Mutating a minibinder against a Helicobacter transcriptional repressor

The target is a transcriptional repressor from an unclassified Helicobacter, possibly just one domain of it: MIIRRWVVSKAVFTEILKEKKLKITPQRIAILEELEKNGHSSVDDIFNRIKPKVPSVSLATVYKNILTLQSVNILKSVKTPTHKQKYEINIKPHVHLFCKICENLEDFAIDTKEFQEYCRKQSSYHCIEEVSVLLTGICKKCAK

The starting minibinder is: SNEFERALNKLVEADDRPGAEKEIDEIEAEFDRLFEEAEKNPQNYSKQQQRDIKQFQRGLPELFELIRKYRRQ

Structure prediction before any mutation:
Amino acid sequence: MIIRRWVVSKAVFTEILKEKKLKITPQRIAILEELEKNGHSSVDDIFNRIKPKVPSVSLATVYKNILTLQSVNILKSVKTPTHKQKYEINIKPHVHLFCKICENLEDFAIDTKEFQEYCRKQSSYHCIEEVSVLLTGICKKCAK
Amino acid sequence: SNEFERALNKLVEADDRPGAEKEIDEIEAEFDRLFEEAEKNPQNYSKQQQRDIKQFQRGLPELFELIRKYRRQ
């Protein structure tokens, strides 16, 4: 099951950038729109998808904007077993399903708040700031 | 840190210019030195900065590989 938890308009991205005190630029809006549409994506995928909208953009500029958006928690890195770094919009908690055969990455929507609180209670930590879950297996397509 | 941001800005400017391959190589070497310094002196960085540097370090080799790939096309 693949669930995209949020559908976000351009106006909402503008407000998110403003709230985080970031300059509203065509490249930042384009990056956010492509990630909302396509989900977790590599720098290469993002660059190729936004190039028609922002023809002057360079790969290094895309990467710099991704880092800026990450620094204010609008985006986050997706941890996968592969070396290819992927990014996603920081939305409601969910887990990732990774197929070790085809390397497809899916979102699996769960409410991790209860899991995060369970982990806090089981640990010696005062608080848990983040939970990241990767489920690795074989998807139905690859299992035949 | 401020030095990582300066190096990244140099990379953005170099990637916008044709024929900047030597400059891009030098910037990659600059990042390697910055990562080595950060690894030797973790006390100079907050925990959040250390996490950011590690994430940056993980993504940067792929970035340079892609930059060179697209510049050769």
């Amino acid at each position: 099951m693949i669930i995209r938890r949020w559908v976000v308009s351009k106006a909402v991205f503008t407000e998110i950038l403003k709230e985080k005190k970031l300059k509203i630029t065509p490249q930042r809006i384009a990056i956010l729109e492509e990630l909302e549409k396509n989900g977790h994506s590599s720098v290469d995928d993002i660059f190729n998808r936004i190039k028609p909208k922002v023809p002057s953009v360079s790969l290094a500029t895309v990467y710099k904007n991704i880092l800026t958006l990450q620094s204010v928690n609008i985006l986050k890195s997706v941890k996968t077993p592969t070396h290819k770094q992927k990014y996603e919009i920081n939305i409601k908690p969910h887990v990732h399903l990774f197929c070790k055969i085809c390397e497809n990455l899916e979102d699996f929507a769960i409410d991790t708040k209860e899991f995060q609180e369970y982990c806090r209670k089981q640990s010696s930590y005062h608080c848990i700031e983040e939970v990241s879950v990767l489920l690795t297996g074989i998807c139905k397509k690859c299992a035949k | 840190s401020n030095e990582f941001e300066r190096a990244l800005n140099k990379l953005v400017e170099a990637d916008d210019r044709p024929g900047a391959e030597k400059e891009i190589d030098e910037i990659e070497a600059e990042f390697d030195r910055l990562f080595e310094e950060a690894e030797k002196n973790p006390q100079n960085y907050s925990k959040q900065q250390q996490r950011d540097i590690k994430q940056f370090q993980r993504g940067l080799p792929e970035l340079f590989e892609l930059i060179r790939k697209y510049r050769r096309q």

All structures and effects on binding here are computed rather than measured.

1. With E to D at position 3 and Y to F at position 70, predicted affinity sinks below that of the starting design, which remains the current lead. Binder Y70, on helix 3, hydrogen bonds to target D44 and N48 while resting against F47. Phenylalanine keeps a ring there but has no hydroxyl for those bonds, and binder E62 ends up near the like-charged target D44. Position 3 has no lasting contact either way, so the hydroxyl is the likelier cause.

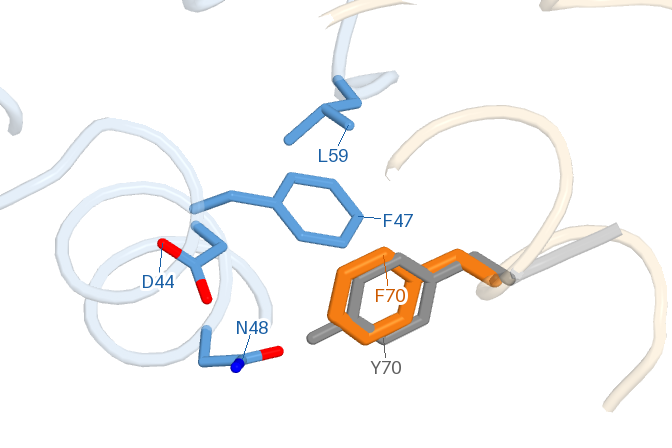
Y to F at position 70 beside target D44, F47 and N48, with the old side chain gray, the new one orange and target residues blue. In every panel, a dashed line is a polar contact in that particular model; a bond that most other predictions lack is treated as absent in the text.

2. This candidate has L to F at position 63 and Y to E at position 70, and the modelled consequence is a large loss of binding. Binder F63 keeps leucine's contacts with target L59 and Y63 and adds V43 and A60. Binder E70 touches only target F47, losing both hydrogen bonds. A carboxylate is plausibly a poor neighbor for target D44, although either mutation could contribute.

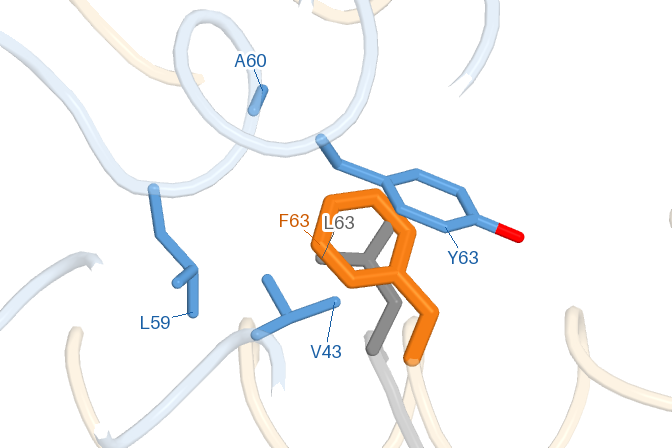
L to F at position 63, with target V43, L59, A60 and Y63.

3. Given V to Q at position 12 and L to Y at position 63, binding is expected to decrease sharply. On helix 1, binder V12 lies against target A60 and K64, whereas glutamine touches only A60. The new tyrosine also reaches target A60, but binder D15 and D16 lose their hydrogen bonds. Two larger side chains meeting at one small alanine may push helix 1 out of place.

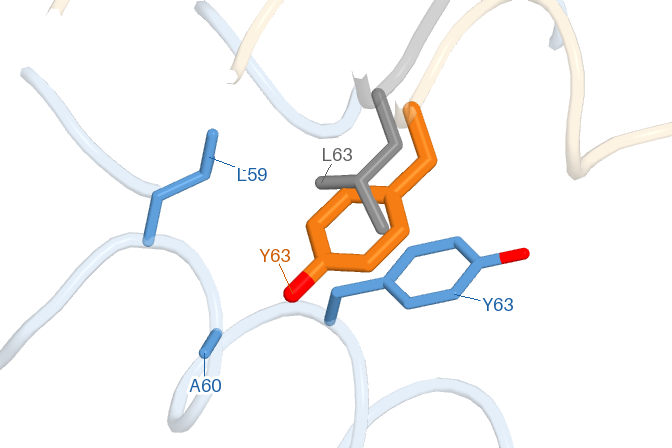
L to Y at binder position 63, with target L59, A60 and Y63.

4. For L to P at position 11, we'd expect binding to be far weaker than the current lead's. Binder L11 sits against target A60, and with proline there the binder cannot be placed reliably on the target. Proline lacks the backbone NH a helix needs, so it may distort helix 1 as well as remove a hydrophobic contact.

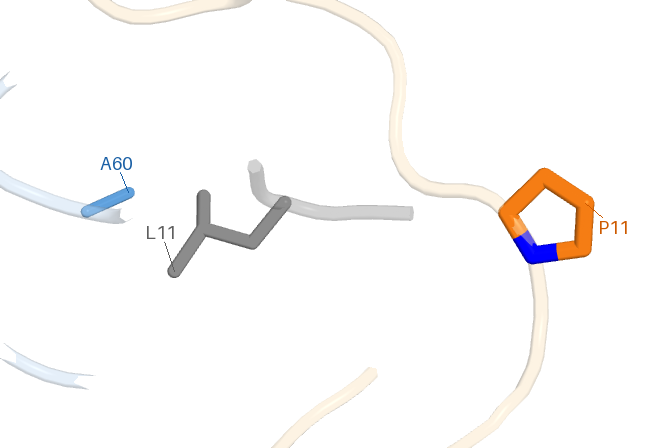
L to P at position 11 near target A60, laid onto the earlier design's pose.

5. With L to W at position 8 and D to I at position 15, predicted affinity falls below the current lead's. Binder W8 spreads from target K64 onto A60 and Y63, but binder N9 loses its hydrogen bond to target K64 and binder V12 loses its packing. Isoleucine's side chain cannot replace the bond from binder D15 to the backbone of target A60. The bigger ring apparently doesn't make up for these losses.

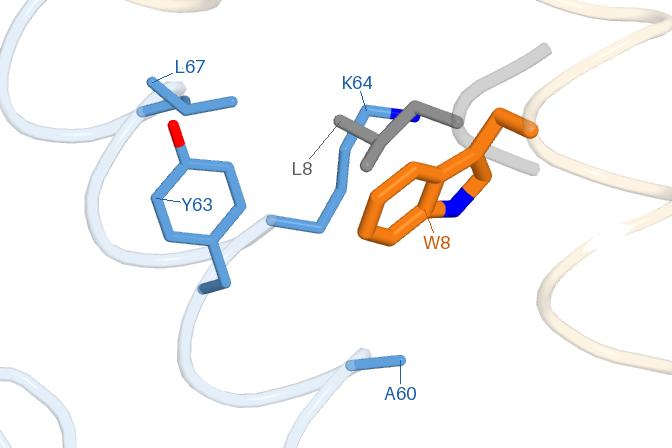
L to W at position 8, with target A60, Y63, K64 and L67.

6. The computed effect of L to D at position 11 is a large loss in complex formation. Leucine's contact with target A60 gives way to a complex too uncertain to interpret. Since aspartate and proline both fare badly, a reasonable inference is that this position needs a hydrophobic side chain that also favors a helix.

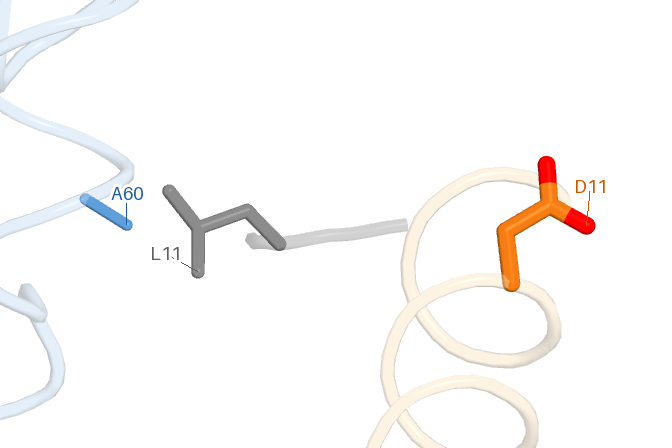
L to D at position 11 near target A60, overlaid on the earlier design's pose.

7. After L to F at position 8 and V to S at position 12, binding is expected to decrease. Binder F8 covers target Y63, K64 and L67, while binder S12 trades valine's packing for hydrogen bonds to target S58 and T61. Meanwhile, binder D15 and D16 lose their bonds to target A60 and S58, respectively. The new polar contacts seem to displace existing ones.

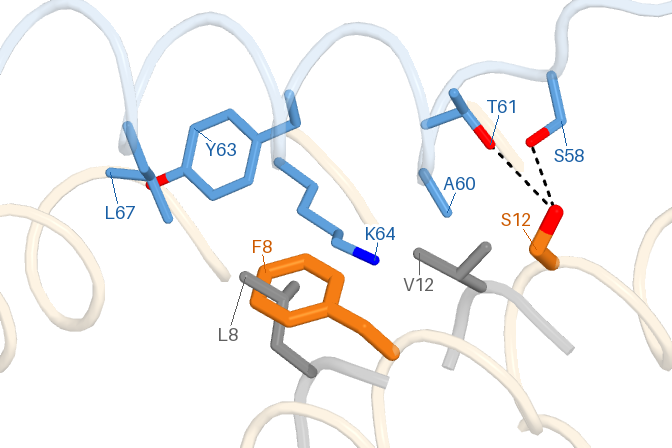
L to F at position 8 and V to S at position 12, with target S58, T61, Y63, K64 and L67.

8. For L to N at position 60, we'd expect much weaker binding. Binder L60 only grazes target Y63, yet asparagine leaves no dependable bound arrangement. That small contact doesn't explain so large a drop; the leucine may help hold helix 3 in shape.

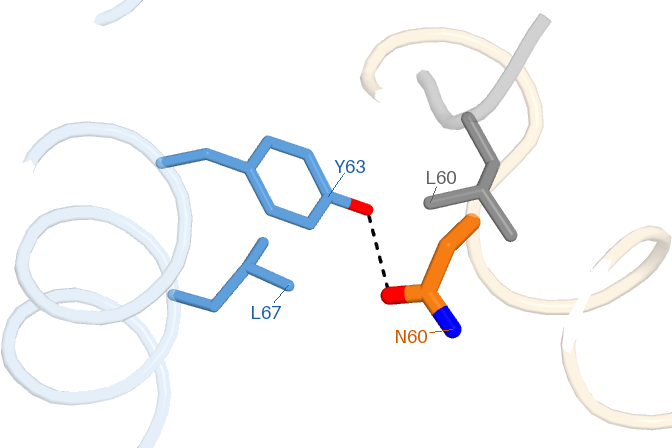
L to N at position 60, with target Y63 and L67.

9. With R to I at position 58, predicted affinity rises, and this candidate becomes the current lead. Both side chains merely brush target Q85. Elsewhere, binder L8 picks up target Y63 and binder Y70 picks up target L59, while binder E62 lets go of target K84 and Q85. The benefit may be an indirect shift in how the helices sit, since the local contact doesn't account for it.

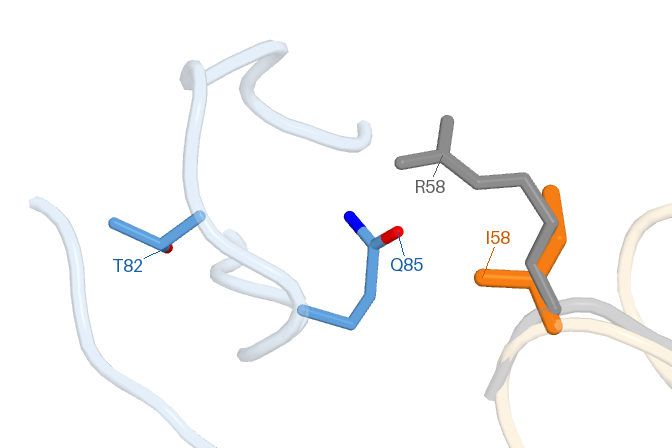
R to I at position 58, with target T82 and Q85.

10. Adding L to I at position 11 and Y to L at position 70 to the new lead gives a large predicted loss of binding. Binder I11 hardly reaches target A60, suggesting that shape matters as well as hydrophobicity. Binder L70 still lies against target F47 and L59 but cannot hydrogen bond to D44 or N48. Both sites lose contacts, so the blame can't be divided.

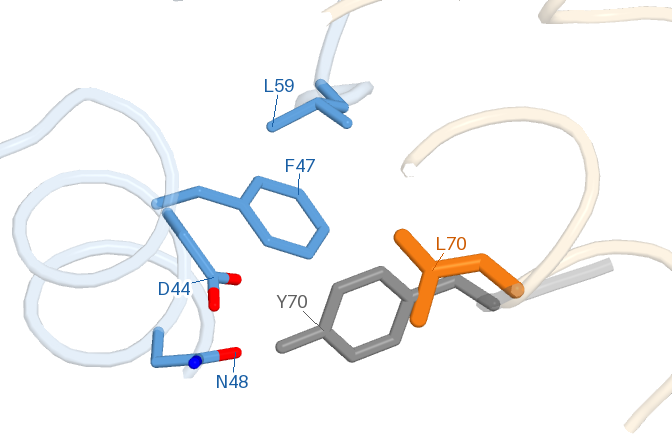
Y to L at position 70, with target D44, F47, N48 and L59.

11. Once V to M at position 12 is introduced, binding is expected to fall steeply. Methionine touches target A60 and K64 just as valine does, so the contacts offer no explanation. Together with the glutamine and serine candidates, the result hints that this spot suits a compact, nonpolar side chain.

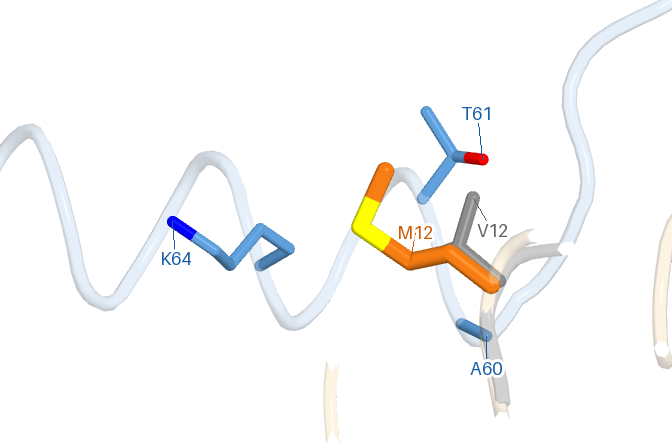
V to M at position 12, with target A60, T61 and K64.

12. For N to D at position 9 and L to F at position 63, we'd expect weaker binding than the current lead's. Binder D9 turns a hydrogen bond with target K64 into a salt bridge, and binder F63 again adds target V43 and A60. However, binder L8, L11 and D15 lose packing against target Y63, A60 and S58, respectively. The ring may crowd helix 1, though the salt bridge's own effect is unknown.

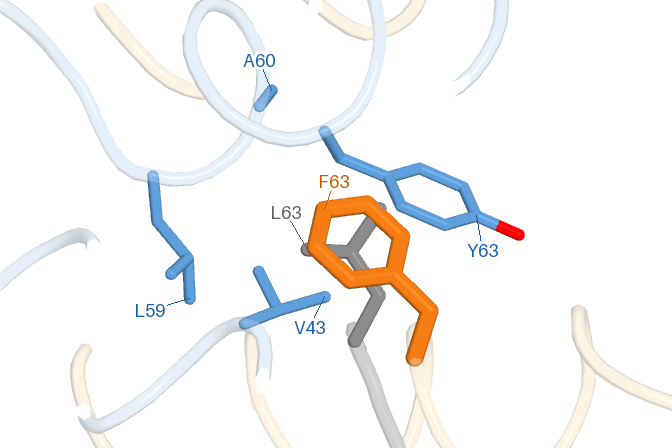
L to F at position 63, among target V43, L59, A60 and Y63.

13. With I to K at position 58, predicted affinity drops. Lysine makes no lasting target contact, binder L8 and L60 come off target Y63, and binder Y70 leaves target L59. The contacts that arrived with isoleucine thus disappear. Both lysine and arginine trail it, suggesting that a branched, nonpolar residue serves better here than a long, positive one.

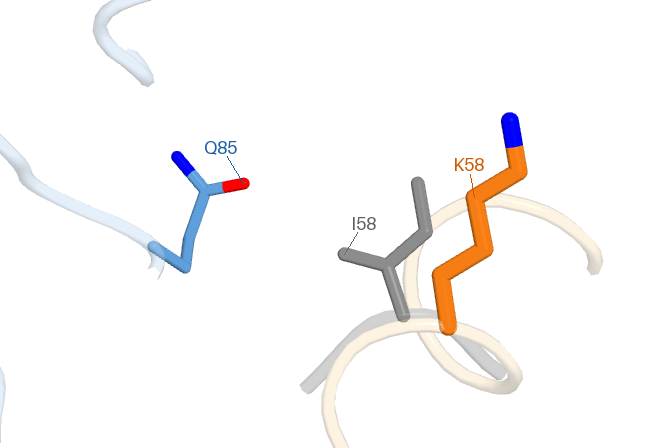
I to K at position 58, with target Q85.

14. The modelled result of F to L at position 56 and G to L at position 59 is a large loss of binding. Binder F56 rests on target L67, a contact the smaller leucine doesn't maintain. Binder L59 reaches target Q85, but binder L8 and L60 lose target Y63, and binder L11 loses target A60. The missing ring, the bulk replacing glycine, or both could be responsible.

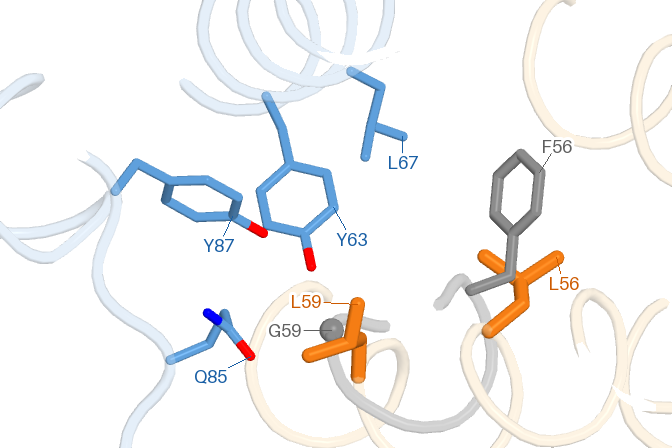
G to L at position 59 and F to L at position 56, with target Y63, L67, Q85 and Y87.

15. Given D to M at position 16, binding is expected to stay about level, and the current lead is kept. The hydrogen bond to target S58 disappears, with methionine only skimming S58 and T61, while binder E62 regains its bond to the backbone of target Q85. Binder D16's bond therefore looks dispensable, or at least easily offset.

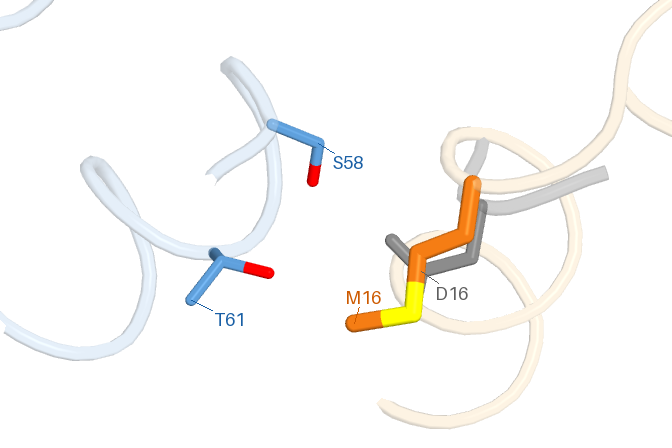
D to M at position 16, with target S58 and T61.

16. For L to F at position 8 and L to Q at position 11, we'd expect far weaker binding. Binder F8 adds target L67, and binder Q11 still touches target A60. But binder V12 loses target K64, and binder D15 loses both its packing and its hydrogen bond at target A60. This fits a preference for leucine at 11, although an aromatic at 8 has accompanied the loss of that bond before.

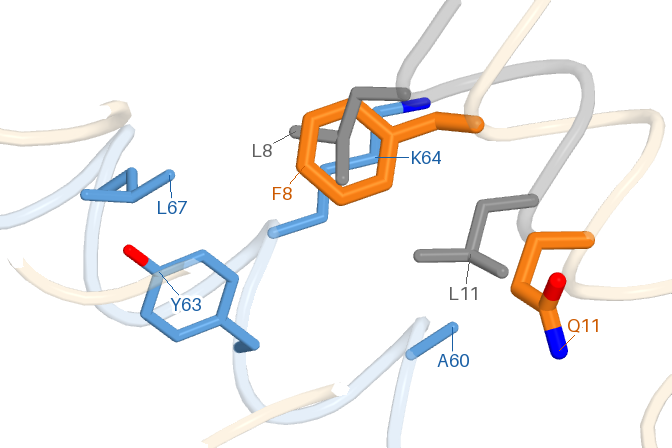
L to F at position 8 and L to Q at position 11, with target A60, Y63, K64 and L67.

17. With D to G at position 16 and P to A at position 61, predicted affinity rises, so both join I58 in the current lead. Neither new residue holds a target contact, and binder D16's bond to target S58 goes. Binder F56 gains target Y63 as binder L8 leaves it, binder L63 gains target A60, and binder E62 bonds to the backbone of target Q85. Removing proline may regularize helix 3, and glycine may relax helix 1, but neither is tested alone.

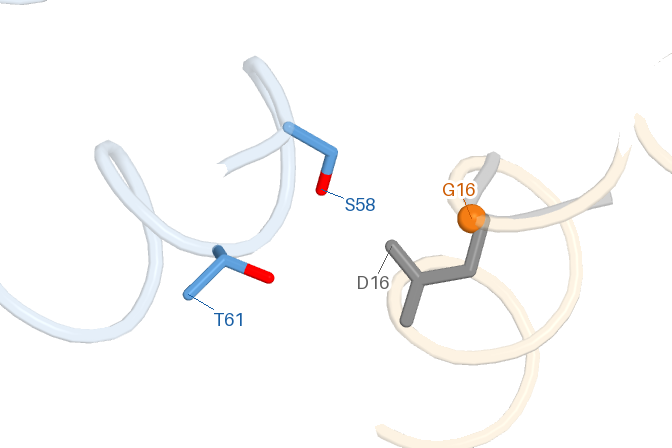
D to G at position 16, with target S58 and T61.

18. This candidate has L to M at position 8 and L to P at position 66, and the computed consequence is a loss of binding. Binder M8 extends from target K64 to A60 and Y63. Binder L66 lies against target D44, which proline scarcely reaches, and binder L63 loses target A60. A proline disturbing helix 3 a turn before binder Y70 is a plausible cause, though methionine may contribute.

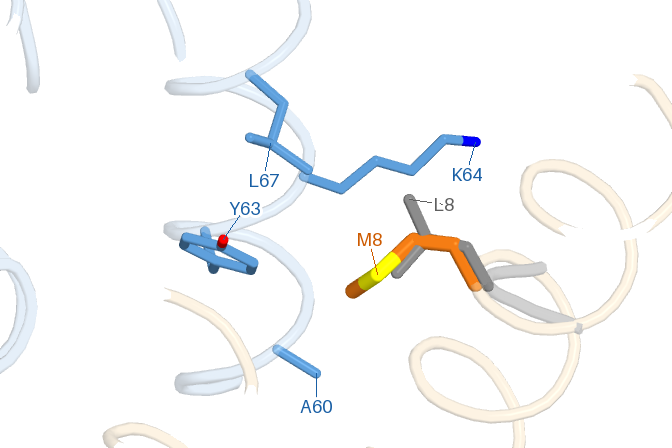
L to M at position 8, with target A60, Y63, K64 and L67.

19. After L to I at position 8 and D to Q at position 15, binding is expected to decrease relative to the current lead. Binder I8 adds target Y63 and L67. Binder D15 hydrogen bonds to the backbone of both target L59 and A60, whereas glutamine keeps only the A60 bond. A short carboxylate suits the exposed NH groups at the start of a helix, so poorer capping of that target helix may be the cost, though the two mutations aren't separated.

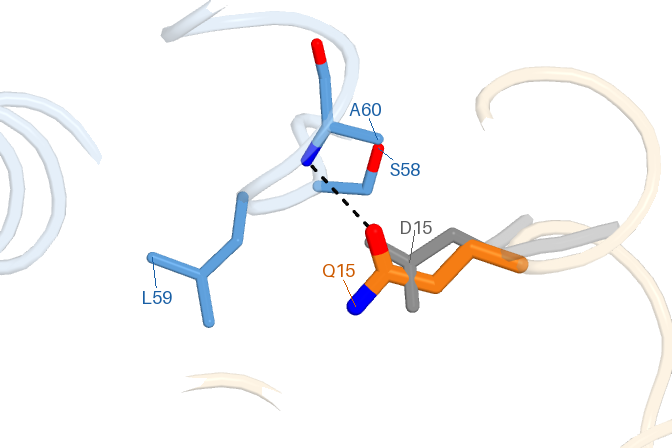
D to Q at position 15, with target S58, L59 and A60.

The best design overall is candidate 17, predicted to bind far better than the start and with a confidently modelled interface. It carries D to G at position 16, R to I at position 58 and P to A at position 61: SNEFERALNKLVEADGRPGAEKEIDEIEAEFDRLFEEAEKNPQNYSKQQQRDIKQFQIGLAELFELIRKYRRQ

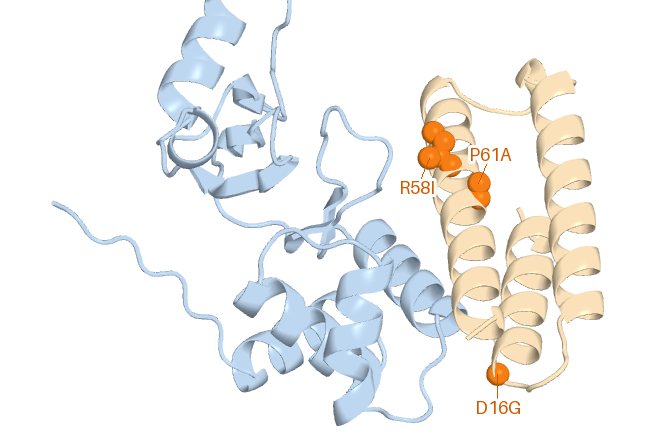
The final complex, with the target pale blue, the binder pale orange and side chains that differ from the start as orange spheres.

On binder helix 1, the predictions favor modestly sized hydrophobic residues, L8, L11 and V12, around target A60 and K64. They are flanked by binder N9, which hydrogen bonds to target K64, and binder D15, whose carboxylate meets the backbone of target L59 and A60. Position 16 can do without its hydrogen bond.

On helix 3, they favor a hydrophobic face of F56, L60, L63 and I67 over target L59, A60, Y63 and L67. Tyrosine suits position 70, offering a ring for target F47 and L59 and a hydroxyl for target D44 and N48. In the final model, binder L66 also rests on target D44, binder K69 forms a salt bridge with it, and binder Q55 and E62 hydrogen bond to target Q85. Isoleucine is preferred to a positive residue at 58, and alanine at 61 is favored together with glycine at 16, although all three have little or no contact with the target.

The predictions argue against proline or aspartate at 11, methionine at 12 and asparagine at 60. Paired mutations also caution, less directly, against aromatics at 8 or 63, proline at 66, leucines at 56 and 59, and replacing binder D15 or Y70. Extra contacts from a larger side chain often come with losses nearby, so the predictions favor preserving the close fit around target A60 and looking for gains at the positions that support it.